# Side chains at the interface of a minibinder and an NlpE-like protein

The surface covered by the binder is a stretch of β-strands and neighbouring loops on an NlpE-like protein from Arenicella xantha, with aromatic and aliphatic side chains lying among charged ones. The 71-residue minibinder met it mainly through helices 2 and 3. Nothing here was measured: the complexes were predicted, and every outcome was computed from them.

Target sequence: MLFAGCTHHDAEVSVPSHWRYDTEEFSFGLQIIDEENCIAYAIHHERDGVGSDCKYQVKGNNYLVMGIKSDDSLHEPEYYKYIPEKQIFRYILEEGSETTMFELKEIEN

Starting binder: QEEFEYISSVAERIIRRYKEDVDVEDVEELLKLIFDYLVNNPGSSSSYYSTAFRYFPEALAILEQIKEREQ

Here is the predicted structure of the unmutated complex.
């Protein structure tokens, strides 16, 4: 048998796609729009939702780097780990951390 | 803006100290402060809005870490 890596591809995020994490009071979501653009949003279930445009870039090892747009610039990026076998994005609070954090799950429409 | 500076100071303290002396109530209060700010300043392209927005997922992540610790 040959190397398992012979058939390995870099993971590709579905485009378009919609990912969300829900709690009792709040939700946070990420809508992947095209190859570099997204919308991030937050919902307070008893009130309203707010959102912001973002840009994203997939790096090696399935890391997604996302920057919230401000004027014509990006602020300090947020990091997610894409885990294709589970179909989730894991939010990364600290560089290199594997500690518990929230996970966005793909939802339809 | 004085409201943003307050939120930023609360957020930065929580981010710095969540492994020590921050509890669920502290983070839940922060999340509400962030959300109030964002609702009251809709459509802003200022760095204040984008920075405030970025604090939201950070606070959520911290909340989940604290909840797991407190089990």
């Amino acid at each position: 048998m040959l190397f398992a890596g012979c058939t390995h591809h870099d993971a590709e995020v579905s485009v378009p796609s919609h990912w969300r994490y829900d709690t009792e009071e709040f939700s946070f979501g990420l809508q992947i729009i095209d190859e570099e653009n997204c919308i991030a949003y937050a919902i307070h279930h008893e009130r309203d939702g707010v959102g912001s445009d973002c840009k994203y870039q997939v790096k090696g090892n399935n890391y997604l780097v996302m920057g919230i747009k401000s004027d014509d610039s990006l602020h300090e990026p947020e990091y997610y780990k894409y885990i294709p076998e589970k179909q989730i994005f894991r939010y990364i609070l600290e560089e290199g951390s594997e500690t518990t954090m929230f996970e966005l799950k793909e939802i339809e429409n | 803006q004085e409201e943003f500076e307050y939120i930023s100071s609360v957020a930065e303290r929580i981010i710095r100290r969540y492994k020590e002396d921050v509890d669920v109530e502290d983070v839940e209060e922060l999340l509400k402060l962030i959300f109030d700010y964002l609702v009251n300043n809709p459509g802003s392209s200022s760095s204040y809005y984008s920075t405030a927005f970025r604090y939201f997922p950070e606070a959520l992540a911290i909340l989940e870490q604290i909840k797991e610790r407190e089990q």

All edits were made in the binder, and each variant was compared with its parent, the best design up to that point.

## 1. F53D/A61D

F53D/A61D ranked far lower than the parent, the starting design. No reliable complex was predicted. On helix 3, binder F53 had nestled among target F28, A40, Y41, V50, G51, S52 and I68, while binder A61 had faced target Y91, L93 and F102. Both sites are largely nonpolar, so aspartate would probably give up water there with little in return.

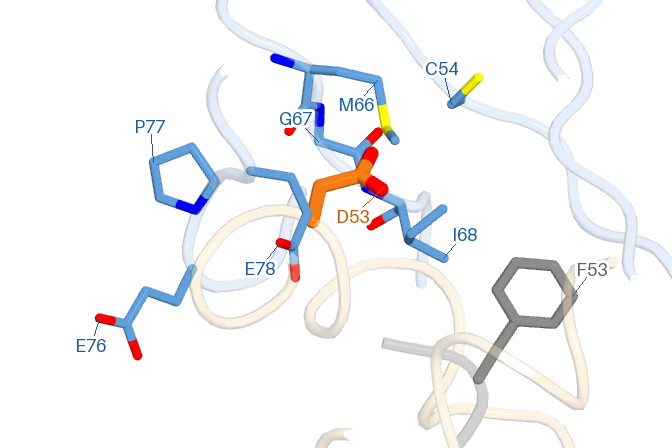
F53D laid onto the earlier design's pose near target M66, I68, E76 and E78, with the old side chain gray, the new one orange and target residues blue. Dashes in these pictures mark polar contacts in a single prediction; the discussion ignores those that don't recur across predictions.

## 2. S50T/F53Y

The S50T/F53Y variant ranked lower. Binder S50 had rested against target S70, whereas threonine only grazed target H75. Of the broad site that binder F53 had filled, tyrosine kept just target A40. Binder F35 also left target V50, and binder Y49 lost its hydrogen bond to the target G51 backbone. The added hydroxyl may have fitted poorly, though the threonine could share the cost.

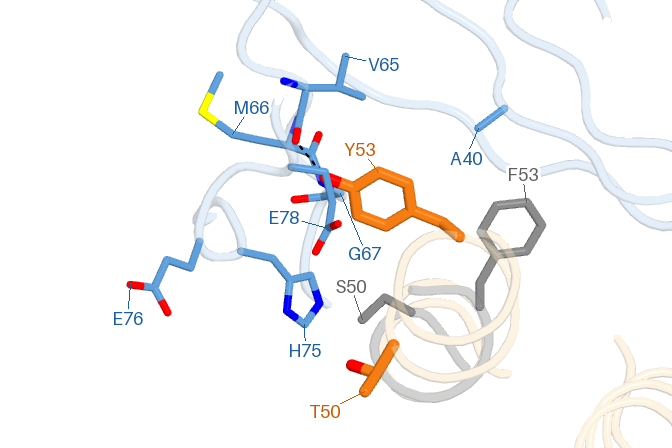
F53Y and S50T, with target A40, M66, H75, E76 and E78.

## 3. L38V/F53Y

With L38V/F53Y, the design ranked far lower. The prediction gave no dependable placement for the binder. In the parent, L38 on helix 2 and F53 on helix 3 had both touched target V50. Shortening one while making the other more polar plausibly disturbed that shared patch from two sides.

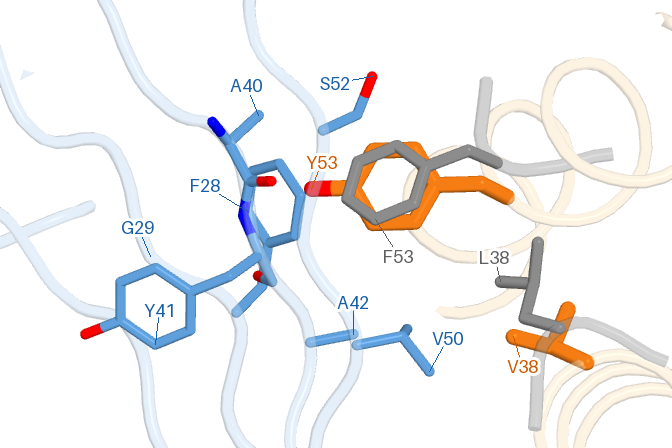
F53Y and L38V, with target F28, A40, Y41, A42 and V50.

## 4. K32R/F35Y/F56W/P57N

K32R/F35Y/F56W/P57N ranked higher and became the new parent. The binder shifted on the target. On helix 2, R32 lay against target F26, where lysine had formed a salt bridge with target E25. Binder Y35 gave up target I43 and G49, kept H44, R47, D48 and V50, and added a hydrogen bond to the D48 backbone.

On helix 3, W56 retained target F26, F28 and A42, extended to S27 and I43, and hydrogen-bonded to the S27 backbone. Binder N57 kept the proline's neighbours, target F28, Y91 and F102. Elsewhere, binder V39 reached target V50 and the backbone of binder P42 bonded to target K69, while binder F53 withdrew from target V50 and G51.

Tyrosine and tryptophan can cover nonpolar surface while donating a hydrogen bond to exposed backbone, which may explain the gain. Removing a proline may also have relaxed the helix. No edit was tested alone, so the credit belongs to the set.

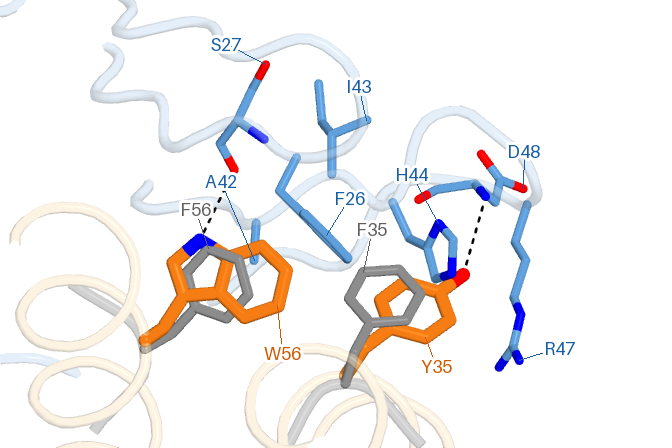
F35Y and F56W, with target F26, S27, A42, H44, R47 and D48.

## 5. S46G/E64K

S46G/E64K fell far lower in the ranking. The modelled complex was too uncertain to interpret. These positions lie toward opposite ends of helix 3, where binder S46 had touched target K69 and hydrogen-bonded to H75, and binder E64 had hydrogen-bonded to target Y21. Glycine has no hydroxyl, and lysine cannot accept a hydrogen bond as glutamate does, so both ends may have loosened.

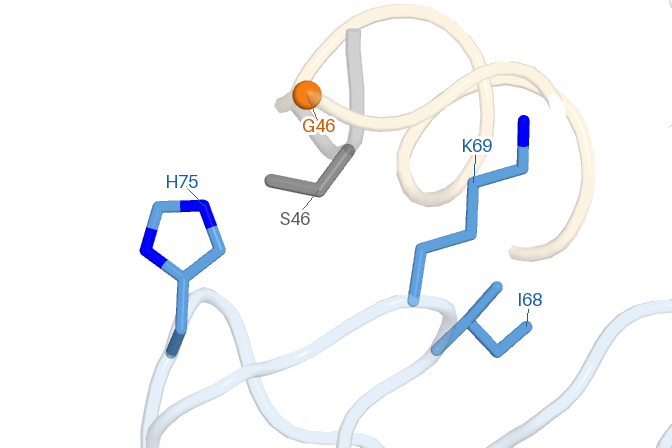
S46G laid onto the earlier design's pose, with target I68, K69 and H75.

## 6. S46F/F53M/R54K/N57M

The helix 3 edits S46F/F53M/R54K/N57M ranked far lower. No trustworthy binding arrangement emerged. They removed the serine that had bonded to target H75, the ring seated by target F28, A40 and I68, the arginine paired with target E78, and the asparagine beside target Y91 and F102. Flexible methionine may be a poor stand-in for the flat ring at binder position 53, but the effects could not be separated.

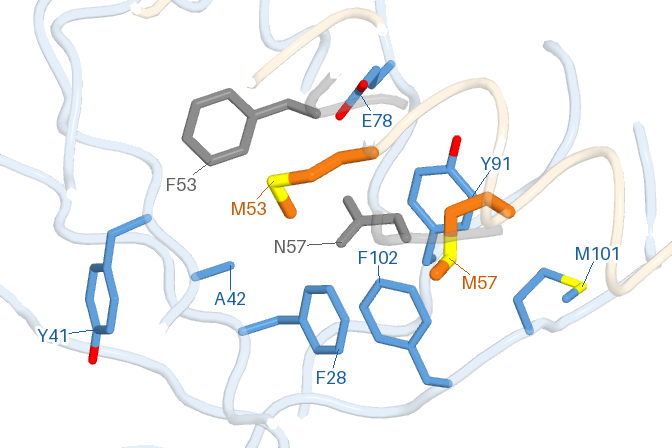
F53M and N57M, with target F28, Y41, A42, Y91 and F102.

## 7. E28I/Y49V

For E28I/Y49V, the ranking was far lower. Binder E28, on helix 2, had touched target F26 while sitting near the like charge of target E25. Binder Y49, on helix 3, had lain against target S52 and K69. Neither replacement held a consistent contact, and the binder moved, losing the bonds from its P42 and S44 backbone to target K69 and from its S47 to target E76. Any relief of charge repulsion was apparently outweighed.

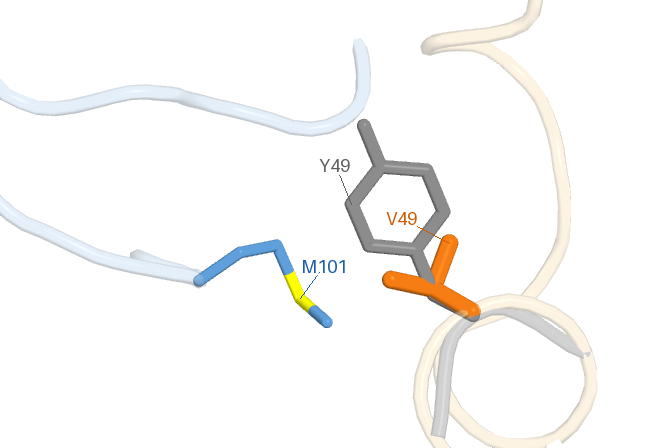
Y49V, with the old binder laid onto the new pose and target M101 drawn.

## 8. P42E/S47R/N57W/L60Y

P42E/S47R/N57W/L60Y ranked far lower than its parent. The binder could not be placed with confidence. Its loop residue P42 had bonded to target K69 through the backbone, and its S47 to target E76, so the new charges looked complementary on paper. Binder N57 and L60, however, had already been touching target F28 and F102, and two large rings there may have crowded the interface.

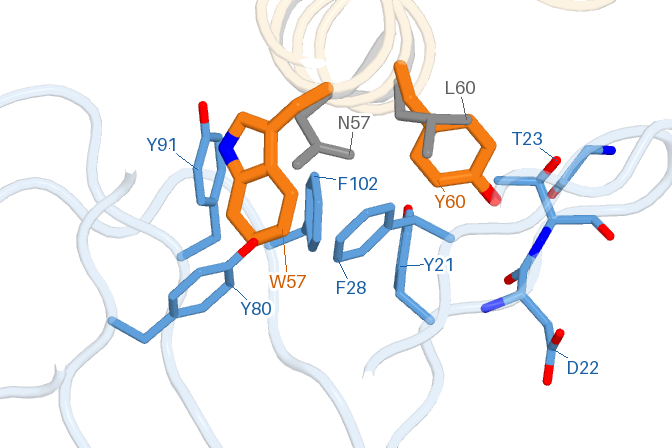
N57W and L60Y laid onto the earlier design's pose, with target Y21, F26, F28, Y91 and F102.

## 9. E28Q/Y35M/F53L/E64M

Combining E28Q/Y35M/F53L/E64M put the design far lower in rank. Binder Q28 turned the repulsion with target E25 into a hydrogen bond, but the other edits each gave something up. Binder M35 stayed near target H44 and V50 without the bond to the D48 backbone. Binder L53 merely brushed target A42 in place of the phenylalanine's broad contact, and binder M64 skimmed target Y21 with no hydrogen bond. These losses probably outweighed the local gain.

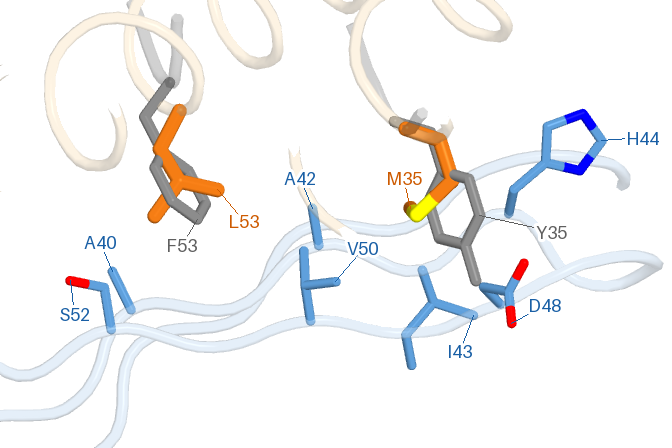
Y35M and F53L, with target A40, A42, I43, H44, D48 and V50.

## 10. S44V/Y49L/W56F/N57V

S44V/Y49L/W56F/N57V ranked about level with the parent and was not kept. Binder V44 lost the loop's hold on target K69, while binder L49 still touched K69 and traded target S52 for I68. Binder F56 kept target F26, F28 and A42 but lost the bond to the S27 backbone. Binder V57 added target E78 to the asparagine's contacts, and binder R54 gained a salt bridge with target E76. Gains may have offset losses, and in this combination neither tryptophan at 56 nor asparagine at 57 was essential.

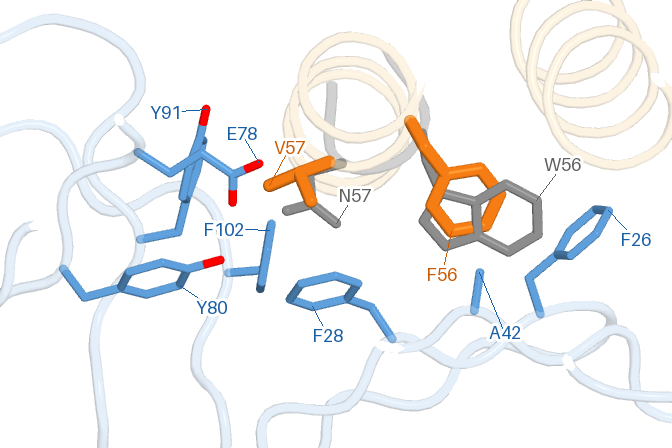
W56F and N57V, with target F26, F28, A42, E78, Y91 and F102.

## 11. S50G/R54K

S50G/R54K left the ranking essentially unchanged, so the parent stayed. Binder position 50 only skirted target I68, E76 and E78, whether serine or glycine. Binder K54 still lay against target E78, with a backbone hydrogen bond replacing the arginine's salt bridge. Binder N57 also gained a bond to target E78, while binder S47 lost its bond to target E76. This acidic edge seemed to accept more than one polar arrangement.

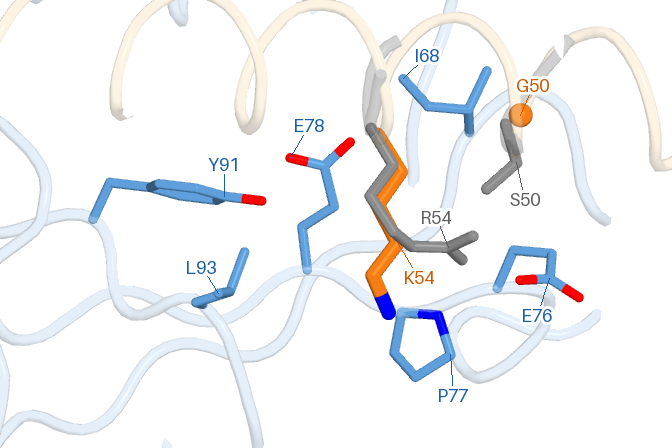
R54K and S50G, with target I68, E76, E78 and Y91.

## 12. R32V/Y49R

R32V/Y49R ranked neither clearly higher nor lower and was set aside. Binder V32 touched target F26 as arginine had, suggesting that this contact needed no charge. Binder R49 hydrogen-bonded to target S52, where tyrosine had rested against both S52 and K69. The backbone bonds from binder P42 and S44 to target K69 disappeared without an evident net penalty.

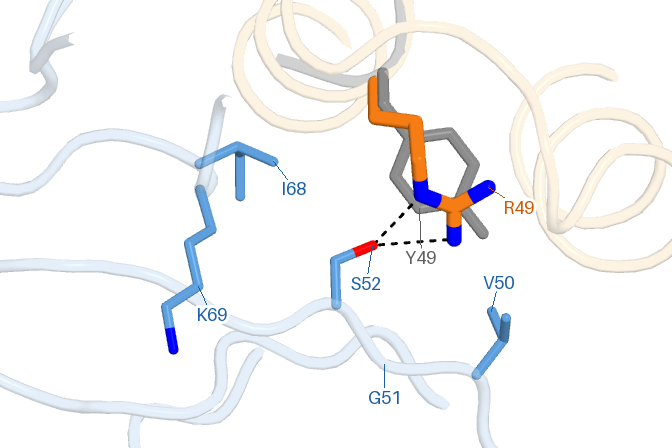
Y49R, with target V50, G51, S52, I68 and K69.

## 13. L31W/E58R

The pair L31W/E58R ranked far lower. Its prediction settled on no credible pose. Binder L31, on helix 2, had touched target F26, and binder E58, on helix 3, had touched target L93. Tryptophan may have been too large for the leucine's space, and arginine's charge offers little to a nonpolar neighbour, but either edit could have been responsible.

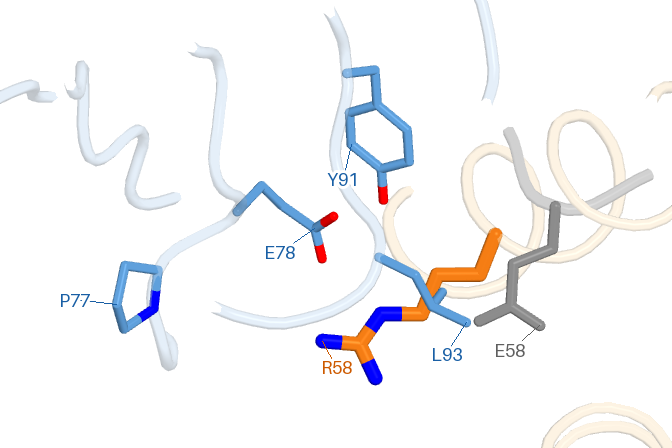
E58R, with target P77, E78, Y91 and L93.

## 14. S50G/E58L

S50G/E58L ranked higher, and both edits were carried forward in a new parent. Binder G50 remained at the fringe of target I68 and E76. Binder L58 made only light contact with target L93 and M101, where glutamate had leaned on L93. Binder Y49 gained target I68, while binder S47 lost its bond to target E76.

Taking a negative charge away from a nonpolar patch near target E78 may have helped, although the sparse contacts do not explain the gain well. S50G had brought no net change alongside R54K, which points toward E58L without isolating it.

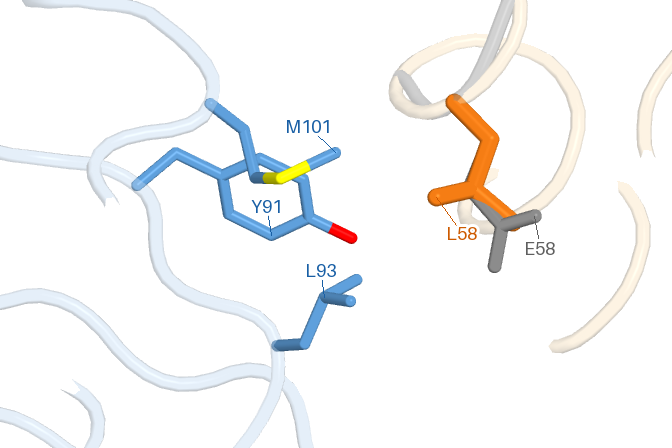
E58L, with target Y91, L93 and M101.

## 15. E28D/V39I

The conservative edits E28D/V39I ranked far lower. On helix 2, D28 still touched target F26 and sat near E25, and I39 still met target V50. Further away, binder P42, S44 and S46 all lost their contacts with target K69. Variant 12 had tolerated those same losses, so the contacts do not account for a drop this large.

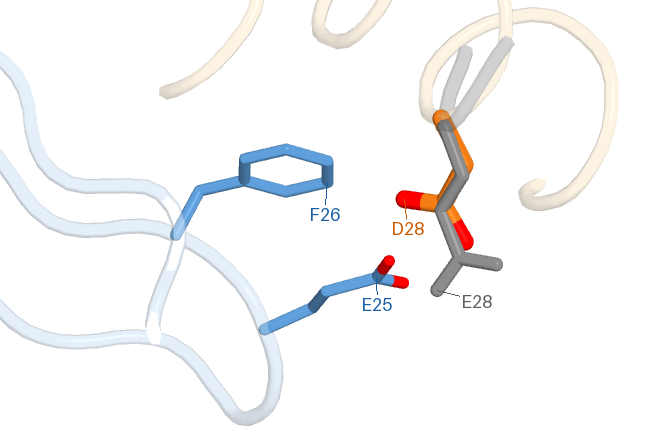
E28D, with target E25 and F26.

## 16. Y35A/Y49M/G50Y/N57M

Y35A/Y49M/G50Y/N57M came out far lower in rank. The binder adopted a different pose, and its A35 kept none of the tyrosine's contacts with target H44, R47, D48 and V50. Binder M49 moved from target S52, I68 and K69 to V50, and binder M57 left target Y91 and reached Y21 and F26. Binder Y50 bonded to target E78 and lay against F28, A40, Y41 and I68, the site that binder F53 had held in the parent. Losing one ring and adding a competitor for another's site plausibly drove the rearrangement.

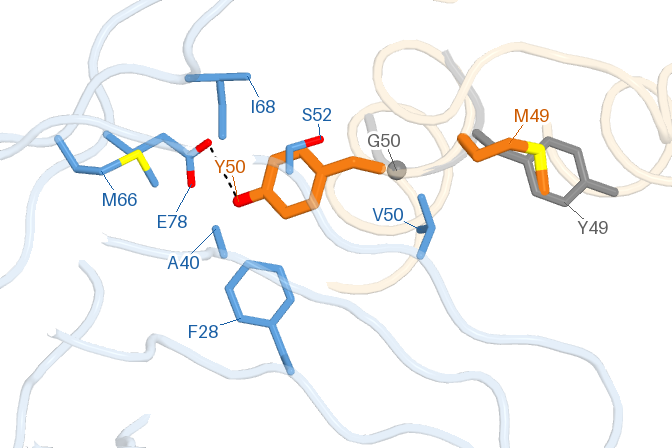
G50Y and Y49M, with the old binder laid onto the new pose and target F28, A40, V50, I68 and E78 drawn.

## 17. F53Y/R54K

F53Y/R54K ranked lower than the parent. Binder Y53 touched target Y41 and S52 and hydrogen-bonded to the V50 backbone, but gave up F28, A40, A42 and I68. Binder K54 stayed against target E78 and lost the arginine's salt bridge with E76. Since R54K had been tolerated in variant 11 and every variant with F53Y ranked lower, tyrosine was the likelier cause. Its new bond apparently did not repay the lost nonpolar contact.

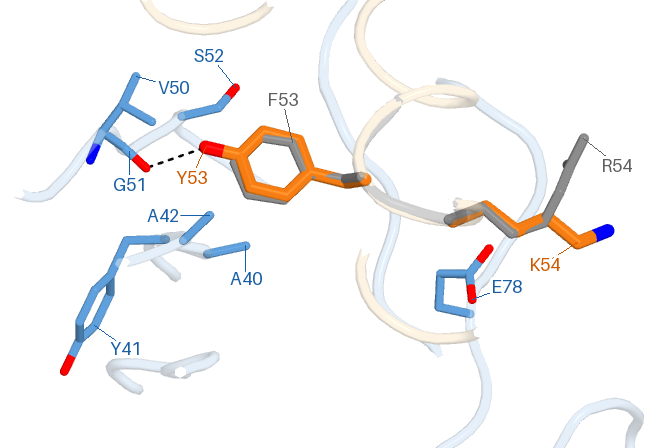
F53Y and R54K, with target A40, Y41, A42, V50, S52 and E78.

## 18. L58K/L60F

With L58K/L60F, the design ranked lower. Binder K58 lay against target L93, putting a charge where leucine had lightly touched L93 and M101. Binder F60 kept target Y21, F28 and F102 but exchanged F26 for T23. The pose shifted, and binder E28 and R32 also left target F26, although binder Y35 reached it. The larger ring may have displaced the binder, and the lysine may have suited its surroundings less well.

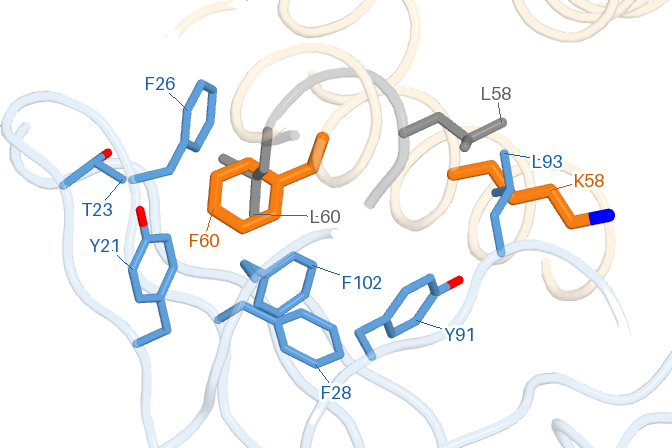
L60F and L58K, with target Y21, T23, F26, F28, L93 and F102.

## The resulting design and what the target wants

The best design was variant 14, which carried K32R/F35Y/S50G/F56W/P57N/E58L. It ranked far higher than the start, and its interface was predicted with confidence.

Final binder: QEEFEYISSVAERIIRRYKEDVDVEDVEELLRLIYDYLVNNPGSSSSYYGTAFRYWNLALAILEQIKEREQ

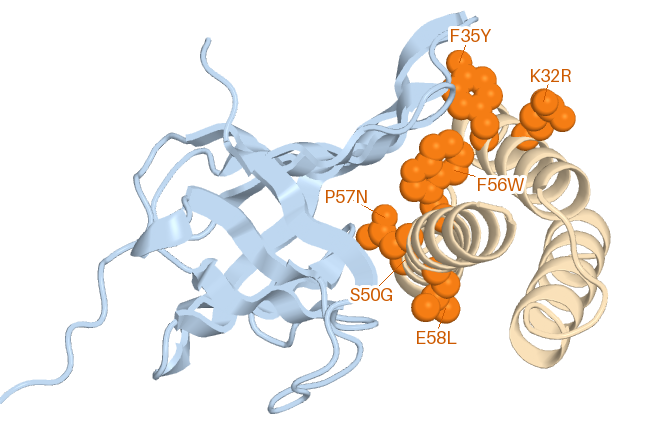
The whole final complex, with the target pale blue, the binder pale orange and the side chains that differ from the start shown as orange spheres.

The predictions favored an interface built around aromatic side chains at binder positions 53, 56 and 35. Phenylalanine suited position 53, against target F28, A40, Y41, A42 and I68. Every variant that replaced it ranked lower or far lower, though each carried other edits. Position 56 took tryptophan beside target F26 and S27, with phenylalanine tolerated in one combination. Position 35 took tyrosine, covering target H44, R47 and V50 and bonding to the D48 backbone.

Around these rings, the predictions favored moderate size: leucine at binder 31, 38 and 60, valine at 39, asparagine or valine at 57, and glycine or serine at 50. Leucine at binder 58 was preferred to the charged residues tried. The best design also kept polar links from binder S46 to target H75, binder R54 to target E76, and binder E64 to target Y21. Binder positions 32, 49 and 54 allowed some substitution.

The changes to avoid, on this computed evidence, were acids at binder 53 and 61, larger rings at 31, 50, 57 and 60, and loss of the ring at 35. Binder E28 also seemed best left alone despite its closeness to target E25, since every variant that changed it ranked far lower, for reasons the contacts left unclear.